# Mutating a nanobody against a Haematobacter DUF3572 protein

The target is a DUF3572 domain-containing protein from Haematobacter, and the sequence used here may be just one domain of it.

Target sequence: MQNERESAETLAIAALGWLAADEDRWQRYLGATGASAESVARSAREPELLAAVMDFLLTEDQLVMAFATDAGVRPEAVLRTRRLLPGGEALDWM

The site is mostly helical, with adjoining loops, and mixes hydrophobic patches with charged residues, most of them acidic. The binder is a 113-residue nanobody.

Starting design: DVQLVESGGGLVQPGGSLRLSCAASESISSLYDMAWYRQGPGEQRELVAVIHILDITNYADSVKGRFTISRDNAKNMVYLLMSNLRPEDTAVYYCNRLSRKPWGQGTQVTVSS

Predicted structure:
Amino acid sequence: MQNERESAETLAIAALGWLAADEDRWQRYLGATGASAESVARSAREPELLAAVMDFLLTEDQLVMAFATDAGVRPEAVLRTRRLLPGGEALDWM
Amino acid sequence: DVQLVESGGGLVQPGGSLRLSCAASESISSLYDMAWYRQGPGEQRELVAVIHILDITNYADSVKGRFTISRDNAKNMVYLLMSNLRPEDTAVYYCNRLSRKPWGQGTQVTVSS
Repeated sequence: MQNERESAETLAIAALGWLAADEDRWQRYLGATGASAESVARSAREPELLAAVMDFLLTEDQLVMAFATDAGVRPEAVLRTRRLLPGGEALDWM
Repeated sequence: DVQLVESGGGLVQPGGSLRLSCAASESISSLYDMAWYRQGPGEQRELVAVIHILDITNYADSVKGRFTISRDNAKNMVYLLMSNLRPEDTAVYYCNRLSRKPWGQGTQVTVSS
């Protein structure tokens, strides 16, 4: 639903901020994407970029658990958020 | 908006191979999940292959084991290597960010004797 999508986008924006707030996490994210901080900032509100951010978290259970703890959400919310963002239908392939 | 241009299509015999290319106008291929779609004659457009962040790849069952998606971030390119082609692979192929509508003209692949 539209309210669920907005909540998903809000959590994904928080996830991007959470990555950026820690130097080690941020450098790992930038290294993985080959991106500059400036290019990420230009696209930070695009749902397609936010979906890829959630995919980055989902590559490691430790990242999912750490983010969920810091954000005060259940770990299942991370995957649920990804399903609500663009391309969530492709998760059945993973 | 990012512009994406597909190329590399053509006429091939069954069992043949083709490599499709997708050129992006700016450095976006590593920031986003990227995908190839196709639309055959009289068919709905379908998702064929996805390449996620960290180059994790996934495929539709109909092409698994035959197609390989890849990318070259330095050149802003996404590729689809198609092997062991079948007549049912005949379609216009489109490249785009996952879940966005195809942007370009696509590239025609025809598999015929």

Nothing here has been assayed: all structures and effects on binding are a model's predictions. Residues are numbered sequentially along each chain, without an antibody numbering scheme.

At the start, the binder's CDR1 loop lies against target Thr33, Ala35, Glu46, Glu48 and Leu49 and forms a salt bridge with Arg82. CDR2 covers the target's surface around Asp55 and Phe56 and, helped by framework residues, meets its tail at Trp93 and Met94. CDR3 reaches target Glu46, Glu48, Pro86, Gly87 and Glu89. Each mutant is made from, and compared with, the working design, meaning the best one so far.

## Asn58 to Lys

Changing Asn58 to Lys in CDR2 gives a better predicted binder. The asparagine rests against target Trp93 and Met94, whereas the lysine keeps only Trp93. Elsewhere, binder Leu31 gains target Ser39 and Val40, binder Asp33 gains target Ala52, and binder Ser99 lets go of target Pro86, Gly87 and Glu89. A positive charge may suit this acidic target, though the local contacts do not explain the gain. Lys58 is carried forward.

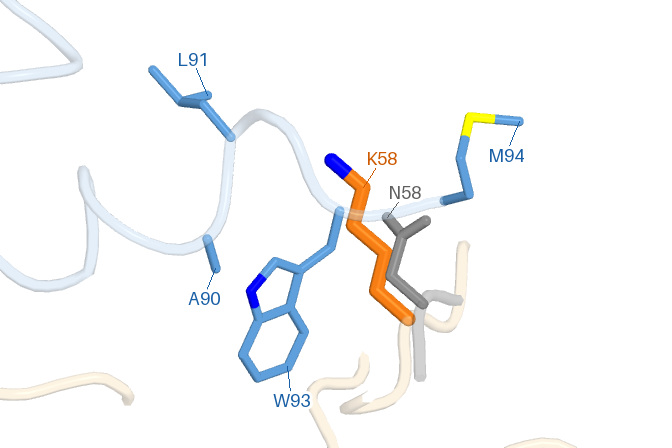
Asn58 to Lys beside target Leu91, Trp93 and Met94, with the old side chain gray, the new one orange and target residues blue. These views use one predicted model apiece and draw its polar contacts as dashes; a bond that most other predictions lack is treated as absent in the text.

## Ser30 to Asn and Tyr59 to Arg

With Ser30 to Asn in CDR1 and Tyr59 to Arg in CDR2, predicted affinity is higher. Ser30 only grazes the target, while the larger asparagine settles against target Thr33. Arg59, like the tyrosine, makes only glancing contact with the target's tail.

Binder Lys58 and Ser99 gain hydrogen bonds to the target backbone, at Leu91 and Gly87 respectively, although binder Arg97 loses its salt bridge with target Glu46. Neither mutation can be credited alone, and both enter the working design.

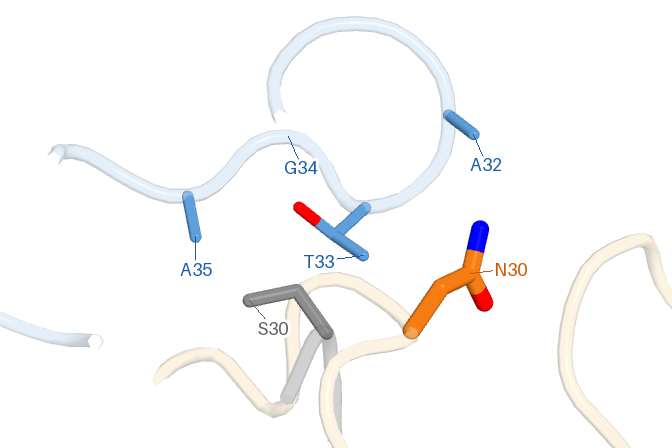
Ser30 to Asn, with target Ala32, Thr33, Gly34 and Ala35.

## Arg59 to His

The Arg59 to His mutant is a poorer predicted binder. Arginine brushes target Trp93 and Met94, histidine brushes only Met94, and binder Ser99 even gains a hydrogen bond to target Glu89. These contacts explain little, but arginine's reach and dependable positive charge may serve better than a shorter, mostly neutral ring. Arg59 stays.

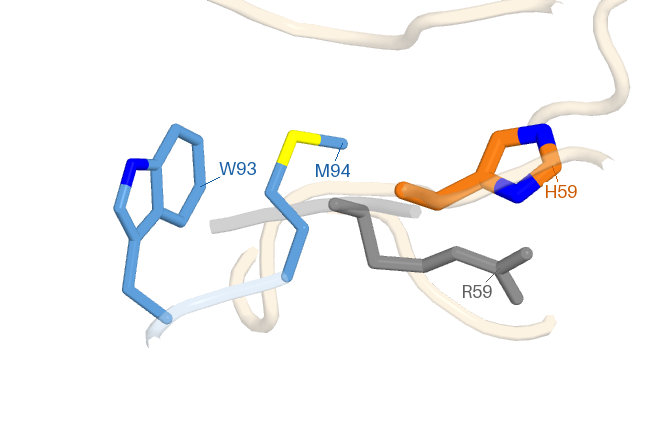
Arg59 to His, with target Trp93 and Met94.

## Tyr32 to His and Leu98 to Ser

Pairing Tyr32 to His in CDR1 with Leu98 to Ser in CDR3 makes predicted affinity far lower. In the working design, Tyr32 hydrogen-bonds to target Glu46 and lies against Glu46, Glu48 and Leu49, while binder Leu98 covers target Gly87. The mutant cannot be placed reliably on the target, so its contacts are unknown. Both side chains shrink, which plausibly costs packing at two spots, and neither mutation is kept.

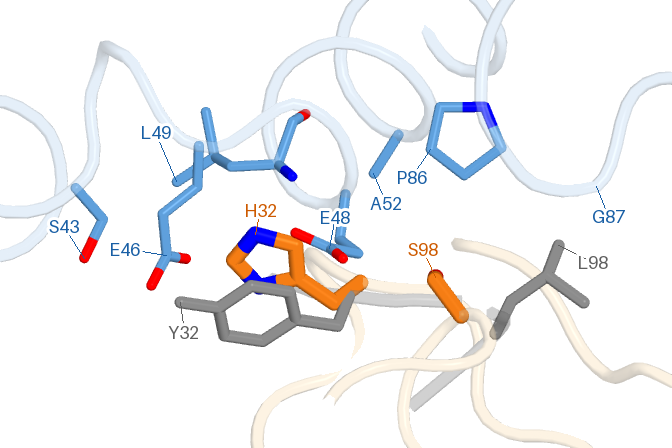
Tyr32 to His and Leu98 to Ser, overlaid on the earlier design's pose, with target Glu46, Glu48, Leu49 and Gly87.

## Leu98 to Gln

Leu98 to Gln yields a better predicted binder. Where leucine touches only target Gly87, glutamine also reaches Pro86 and hydrogen-bonds to the Gly87 backbone, contacts that binder Ser99 gives up. An unbranched side chain with a polar tip seems well suited to this exposed stretch of backbone.

Farther away, binder Ser29 and Asn30 gain hydrogen bonds to the backbone of target Thr33, and binder Ile53 picks up target Ala32. The working design now carries Gln98.

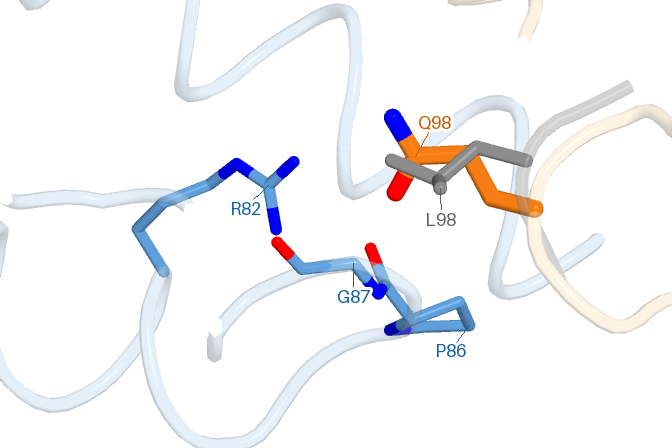
Leu98 to Gln, with target Arg82, Pro86 and Gly87.

## Ile53 to Leu and Lys58 to Leu

The CDR2 mutations Ile53 to Leu and Lys58 to Leu together make a much poorer predicted binder. Ile53 fits against target Ala32, Thr33 and Phe56. Binder Lys58 by now lies along target Trp93 and Met94 while bonding to the Leu91 backbone. No trustworthy complex emerges for the mutant. Leucine branches differently from isoleucine and lacks lysine's charged, hydrogen-bonding tip, so either mutation could be responsible. Both are dropped.

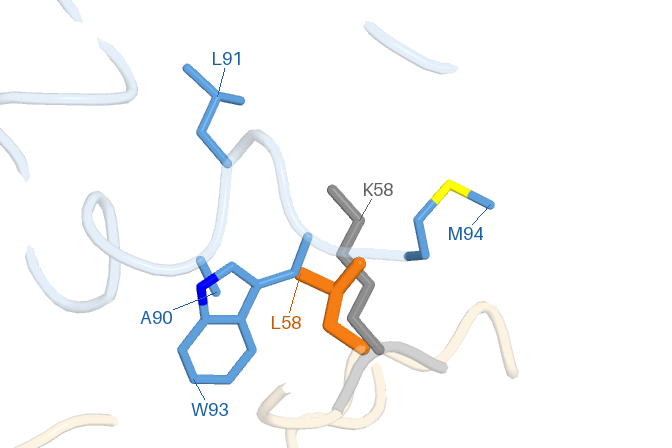
Lys58 to Leu, overlaid on the earlier design's pose, with target Leu91, Trp93 and Met94.

## Ser29 to Thr and Arg59 to Asp

When Ser29 to Thr in CDR1 accompanies Arg59 to Asp, predicted affinity is far lower. Binder Ser29 bonds to the backbone of target Thr33, and Arg59 skims the target's tail, but where their replacements sit is uncertain. Reversing a positive charge near an acidic target is a reasonable suspect, in line with the histidine result, though threonine's extra methyl group may also matter. The working design is unchanged.

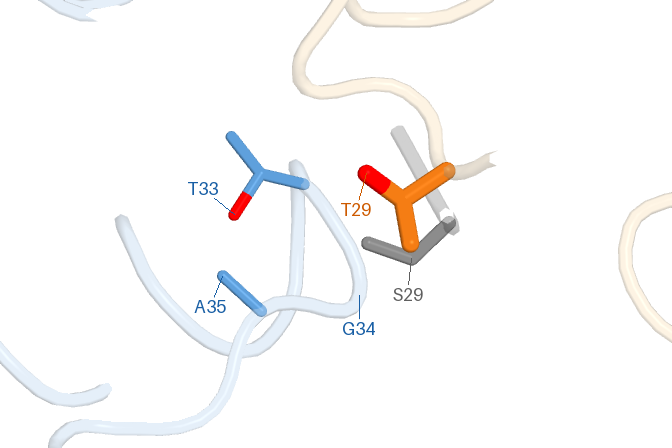
Ser29 to Thr, with target Thr33, Gly34 and Ala35.

## Asn30 to Asp

On its own, Asn30 to Asp produces a far poorer predicted binder. The asparagine leans on target Thr33, and their backbones share a hydrogen bond. The mutant has no dependable pose to compare. Since aspartate is nearly the same shape, the likely cause is its negative charge or the loss of the amide's hydrogen-bond donor. Asn30 is retained.

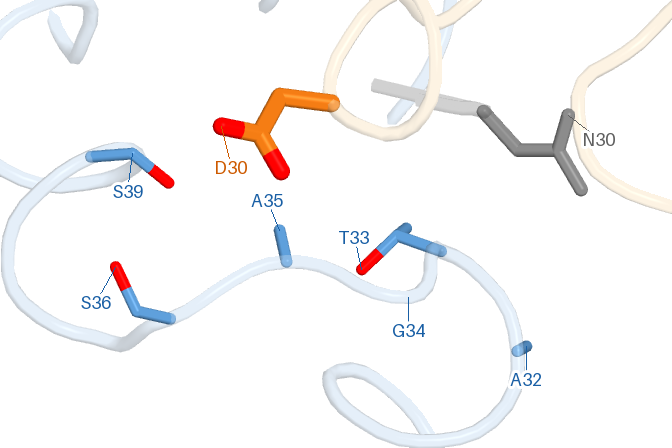
Asn30 to Asp, overlaid on the earlier design's pose, with target Thr33, Gly34 and Ala35.

## Asp33 to Tyr and Lys58 to Val

Combining Asp33 to Tyr in CDR1 with Lys58 to Val lowers predicted affinity sharply. Binder Asp33 touches target Ala52 and forms a salt bridge with Arg82, despite lying near the target's like-charged Asp55. The mutant's placement is unresolved, but tyrosine cannot form that salt bridge, and valine cannot make lysine's hydrogen bond to target Leu91. Either loss might account for the result, and the pair is set aside.

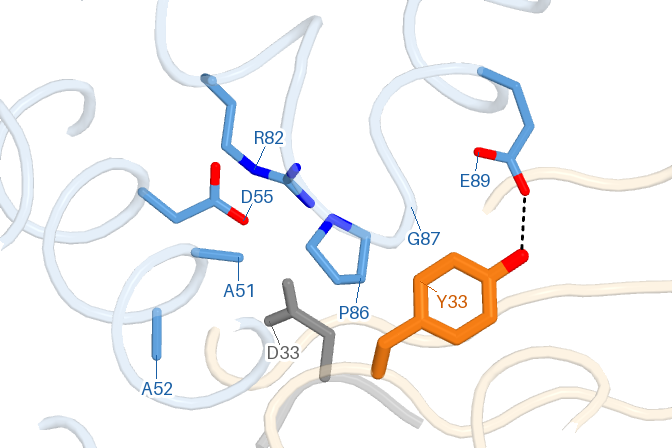
Asp33 to Tyr, with target Ala52, Asp55 and Arg82.

## Asp33 to Asn and His52 to Phe

The mutant carrying Asp33 to Asn and, in CDR2, His52 to Phe is a much poorer predicted binder. Asn33 replaces the repulsion from target Asp55 with a hydrogen bond, but gives up the salt bridge to target Arg82 and the contact with Ala52. Phe52 sits against target Asp55 as the histidine does. Binder Ile53 also loses target Ala32, and binder Gln98 its bond to target Gly87.

The salt bridge may be worth more than the repulsion costs, or a nonpolar ring may be a poor neighbor for a carboxylate. Neither mutation is adopted.

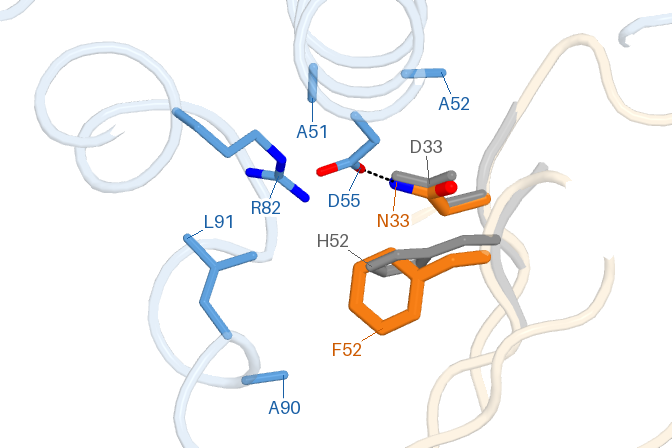
Asp33 to Asn and His52 to Phe, with target Ala52, Asp55 and Arg82.

## Tyr32 to Asn and Ile53 to Leu

Tyr32 to Asn with Ile53 to Leu leaves predicted affinity far lower. At this stage the tyrosine hydrogen-bonds to both Ser43 and Glu46 of the target, and the isoleucine occupies the patch by target Phe56. The mutant's contacts cannot be read with confidence. Asparagine probably cannot span the surface the ring covers, but the leucine is never tested alone and may contribute. Tyr32 and Ile53 remain.

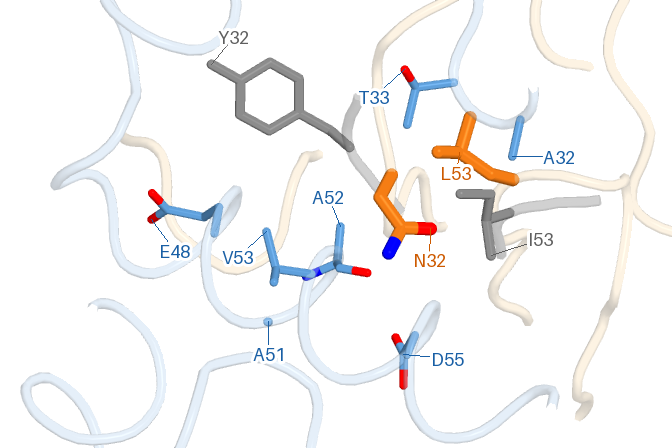
Tyr32 to Asn and Ile53 to Leu, overlaid on the earlier design's pose, with target Ala32, Thr33, Glu48 and Asp55.

## His52 to Gln and Gln98 to Met

After His52 to Gln and Gln98 to Met, predicted affinity is higher. In the working design His52 merely touches target Asp55, whereas Gln52 also hydrogen-bonds to it, an amide being a natural donor to a carboxylate. Met98 stays against target Pro86 and Gly87 without glutamine's hydrogen bond, suggesting that reach and packing may be enough there. Binder Arg59 also gains a bond to the backbone of target Met94. The two mutations share the credit, and both are carried forward.

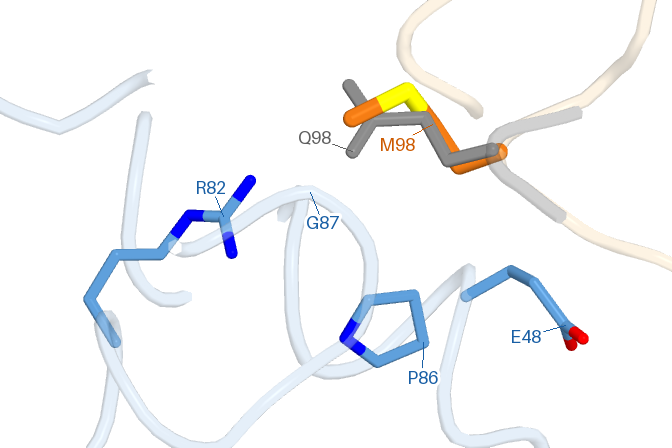
Gln98 to Met, with target Glu48, Arg82, Pro86 and Gly87.

## Leu31 to Arg

Leu31 to Arg in CDR1 leaves predicted affinity about the same. Both side chains contact target Thr33, Ala35 and Leu49. Arginine's hydrocarbon stem apparently stands in for leucine, while its charge finds no salt-bridge partner. The working design keeps Leu31.

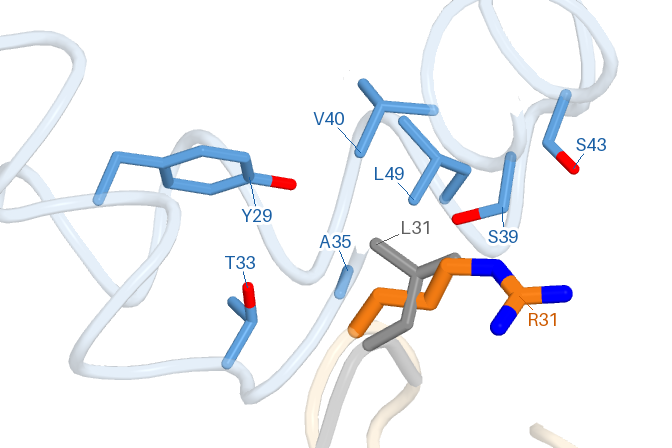
Leu31 to Arg, with target Thr33, Ala35 and Leu49.

## Tyr32 to His

Made alone, Tyr32 to His gives a far poorer predicted binder. Histidine still bonds to target Glu46 and touches Glu48 and Leu49, but loses the bond to Ser43 and the packing against Glu46. Binder Leu31 also slips off target Thr33 and Ala35, and binder Arg59 loses its bond to target Met94. This single mutation shows that Tyr32 itself matters, probably because its longer, hydroxyl-tipped side chain helps seat the surrounding interface. The tyrosine stays.

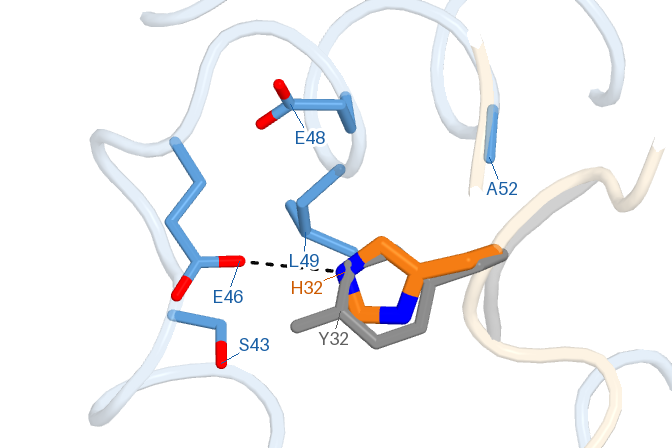
Tyr32 to His, with target Ser43, Glu46, Glu48 and Leu49.

## Tyr32 to Asn and Arg59 to Ile

For Tyr32 to Asn plus Arg59 to Ile, predicted affinity is much lower. No reliable arrangement of the two proteins is found. The mutations remove the ring that covers target Glu46, Glu48 and Leu49, along with the arginine that bonds to target Met94. Both positions have already proved sensitive on their own, so both may contribute. The mutant is discarded.

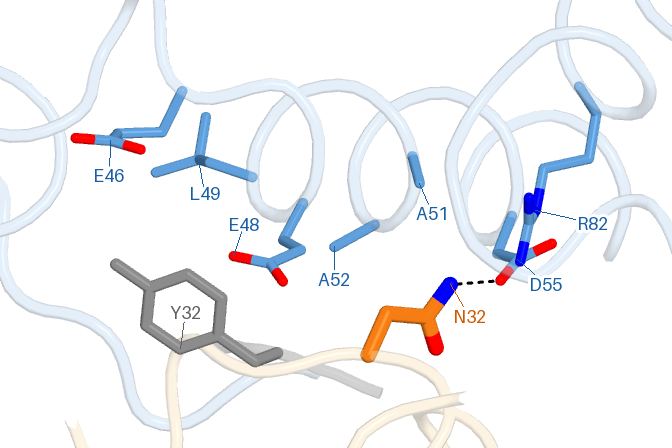
Tyr32 to Asn, with target Glu46, Glu48 and Leu49.

## Tyr32 to Arg and Arg97 to Tyr

Introducing Tyr32 to Arg alongside Arg97 to Tyr in CDR3 results in a far poorer predicted binder. Binder Arg97 has only marginal contact with target Glu48, so losing the well-connected Tyr32 is the likelier cause, although the mutant's pose is too uncertain to confirm it. Nearby target glutamates seem no guarantee that arginine can replace an aromatic ring. Neither mutation is kept.

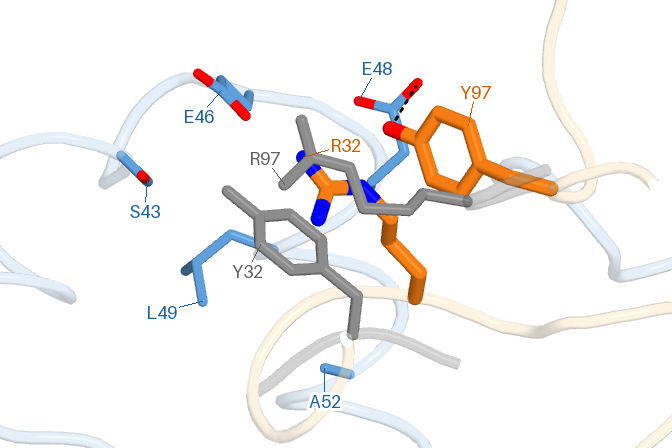
Tyr32 to Arg and Arg97 to Tyr, with target Ser43, Glu46, Glu48 and Leu49.

## Met98 to Gly

With Met98 to Gly, predicted affinity is lower. Methionine lies across target Pro86 and Gly87, whereas glycine, lacking a side chain, scarcely reaches target Glu48 and Pro86. The bond from binder Arg59 to target Met94 also disappears. Lost packing, perhaps with a more flexible CDR3, is the probable explanation, and Met98 remains.

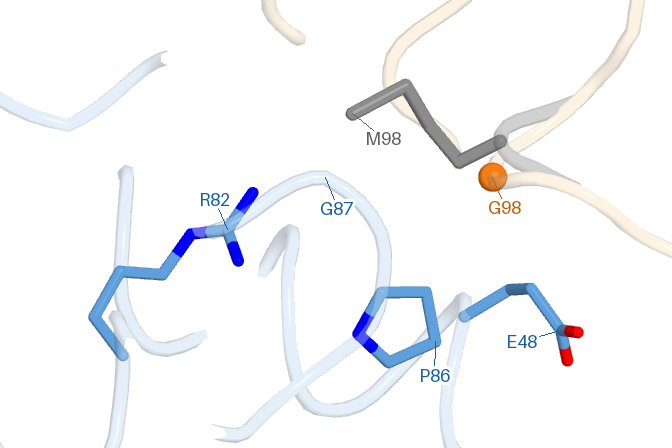
Met98 to Gly, with target Glu48, Pro86 and Gly87.

## The final design

The best design overall carries Ser30 to Asn, His52 to Gln, Asn58 to Lys, Tyr59 to Arg and Leu98 to Met. It is a far better predicted binder than the starting design, and its interface is modelled with confidence.

Final sequence: DVQLVESGGGLVQPGGSLRLSCAASESISNLYDMAWYRQGPGEQRELVAVIQILDITKRADSVKGRFTISRDNAKNMVYLLMSNLRPEDTAVYYCNRMSRKPWGQGTQVTVSS

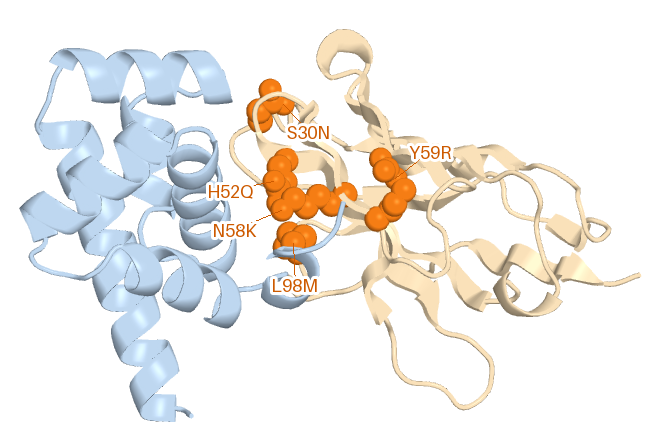
The whole final complex, with the target pale blue, the binder pale orange and the side chains that differ from the start as orange spheres.

## What this target wants from a binder

In CDR1, the predictions favor tyrosine at position 32, bonding to target Ser43 and Glu46 and covering Glu48 and Leu49. They also favor a neutral amide at binder position 30, against target Thr33, while position 31 accepts leucine or arginine. Binder Asp33 appears worth keeping for its salt bridge with target Arg82, though it is only ever changed in double mutants.

In CDR2, the favored arrangement has a hydrogen-bond donor at 52 facing target Asp55 and isoleucine at 53 against target Phe56, again on evidence from paired mutations. Long, positive side chains at 58 and 59 bond to the backbone of the target's tail, while framework Leu47 and Ala60 rest against target Trp93. In CDR3, position 98 does best with a long, unbranched side chain reaching target Pro86 and Gly87, and the unmutated binder Arg100 pairs with target Glu46 and Glu48.

The predictions argue against replacing binder Tyr32, putting an acid at 30, giving up the positive residue at 59 or probably at 58, and removing the side chain at 98.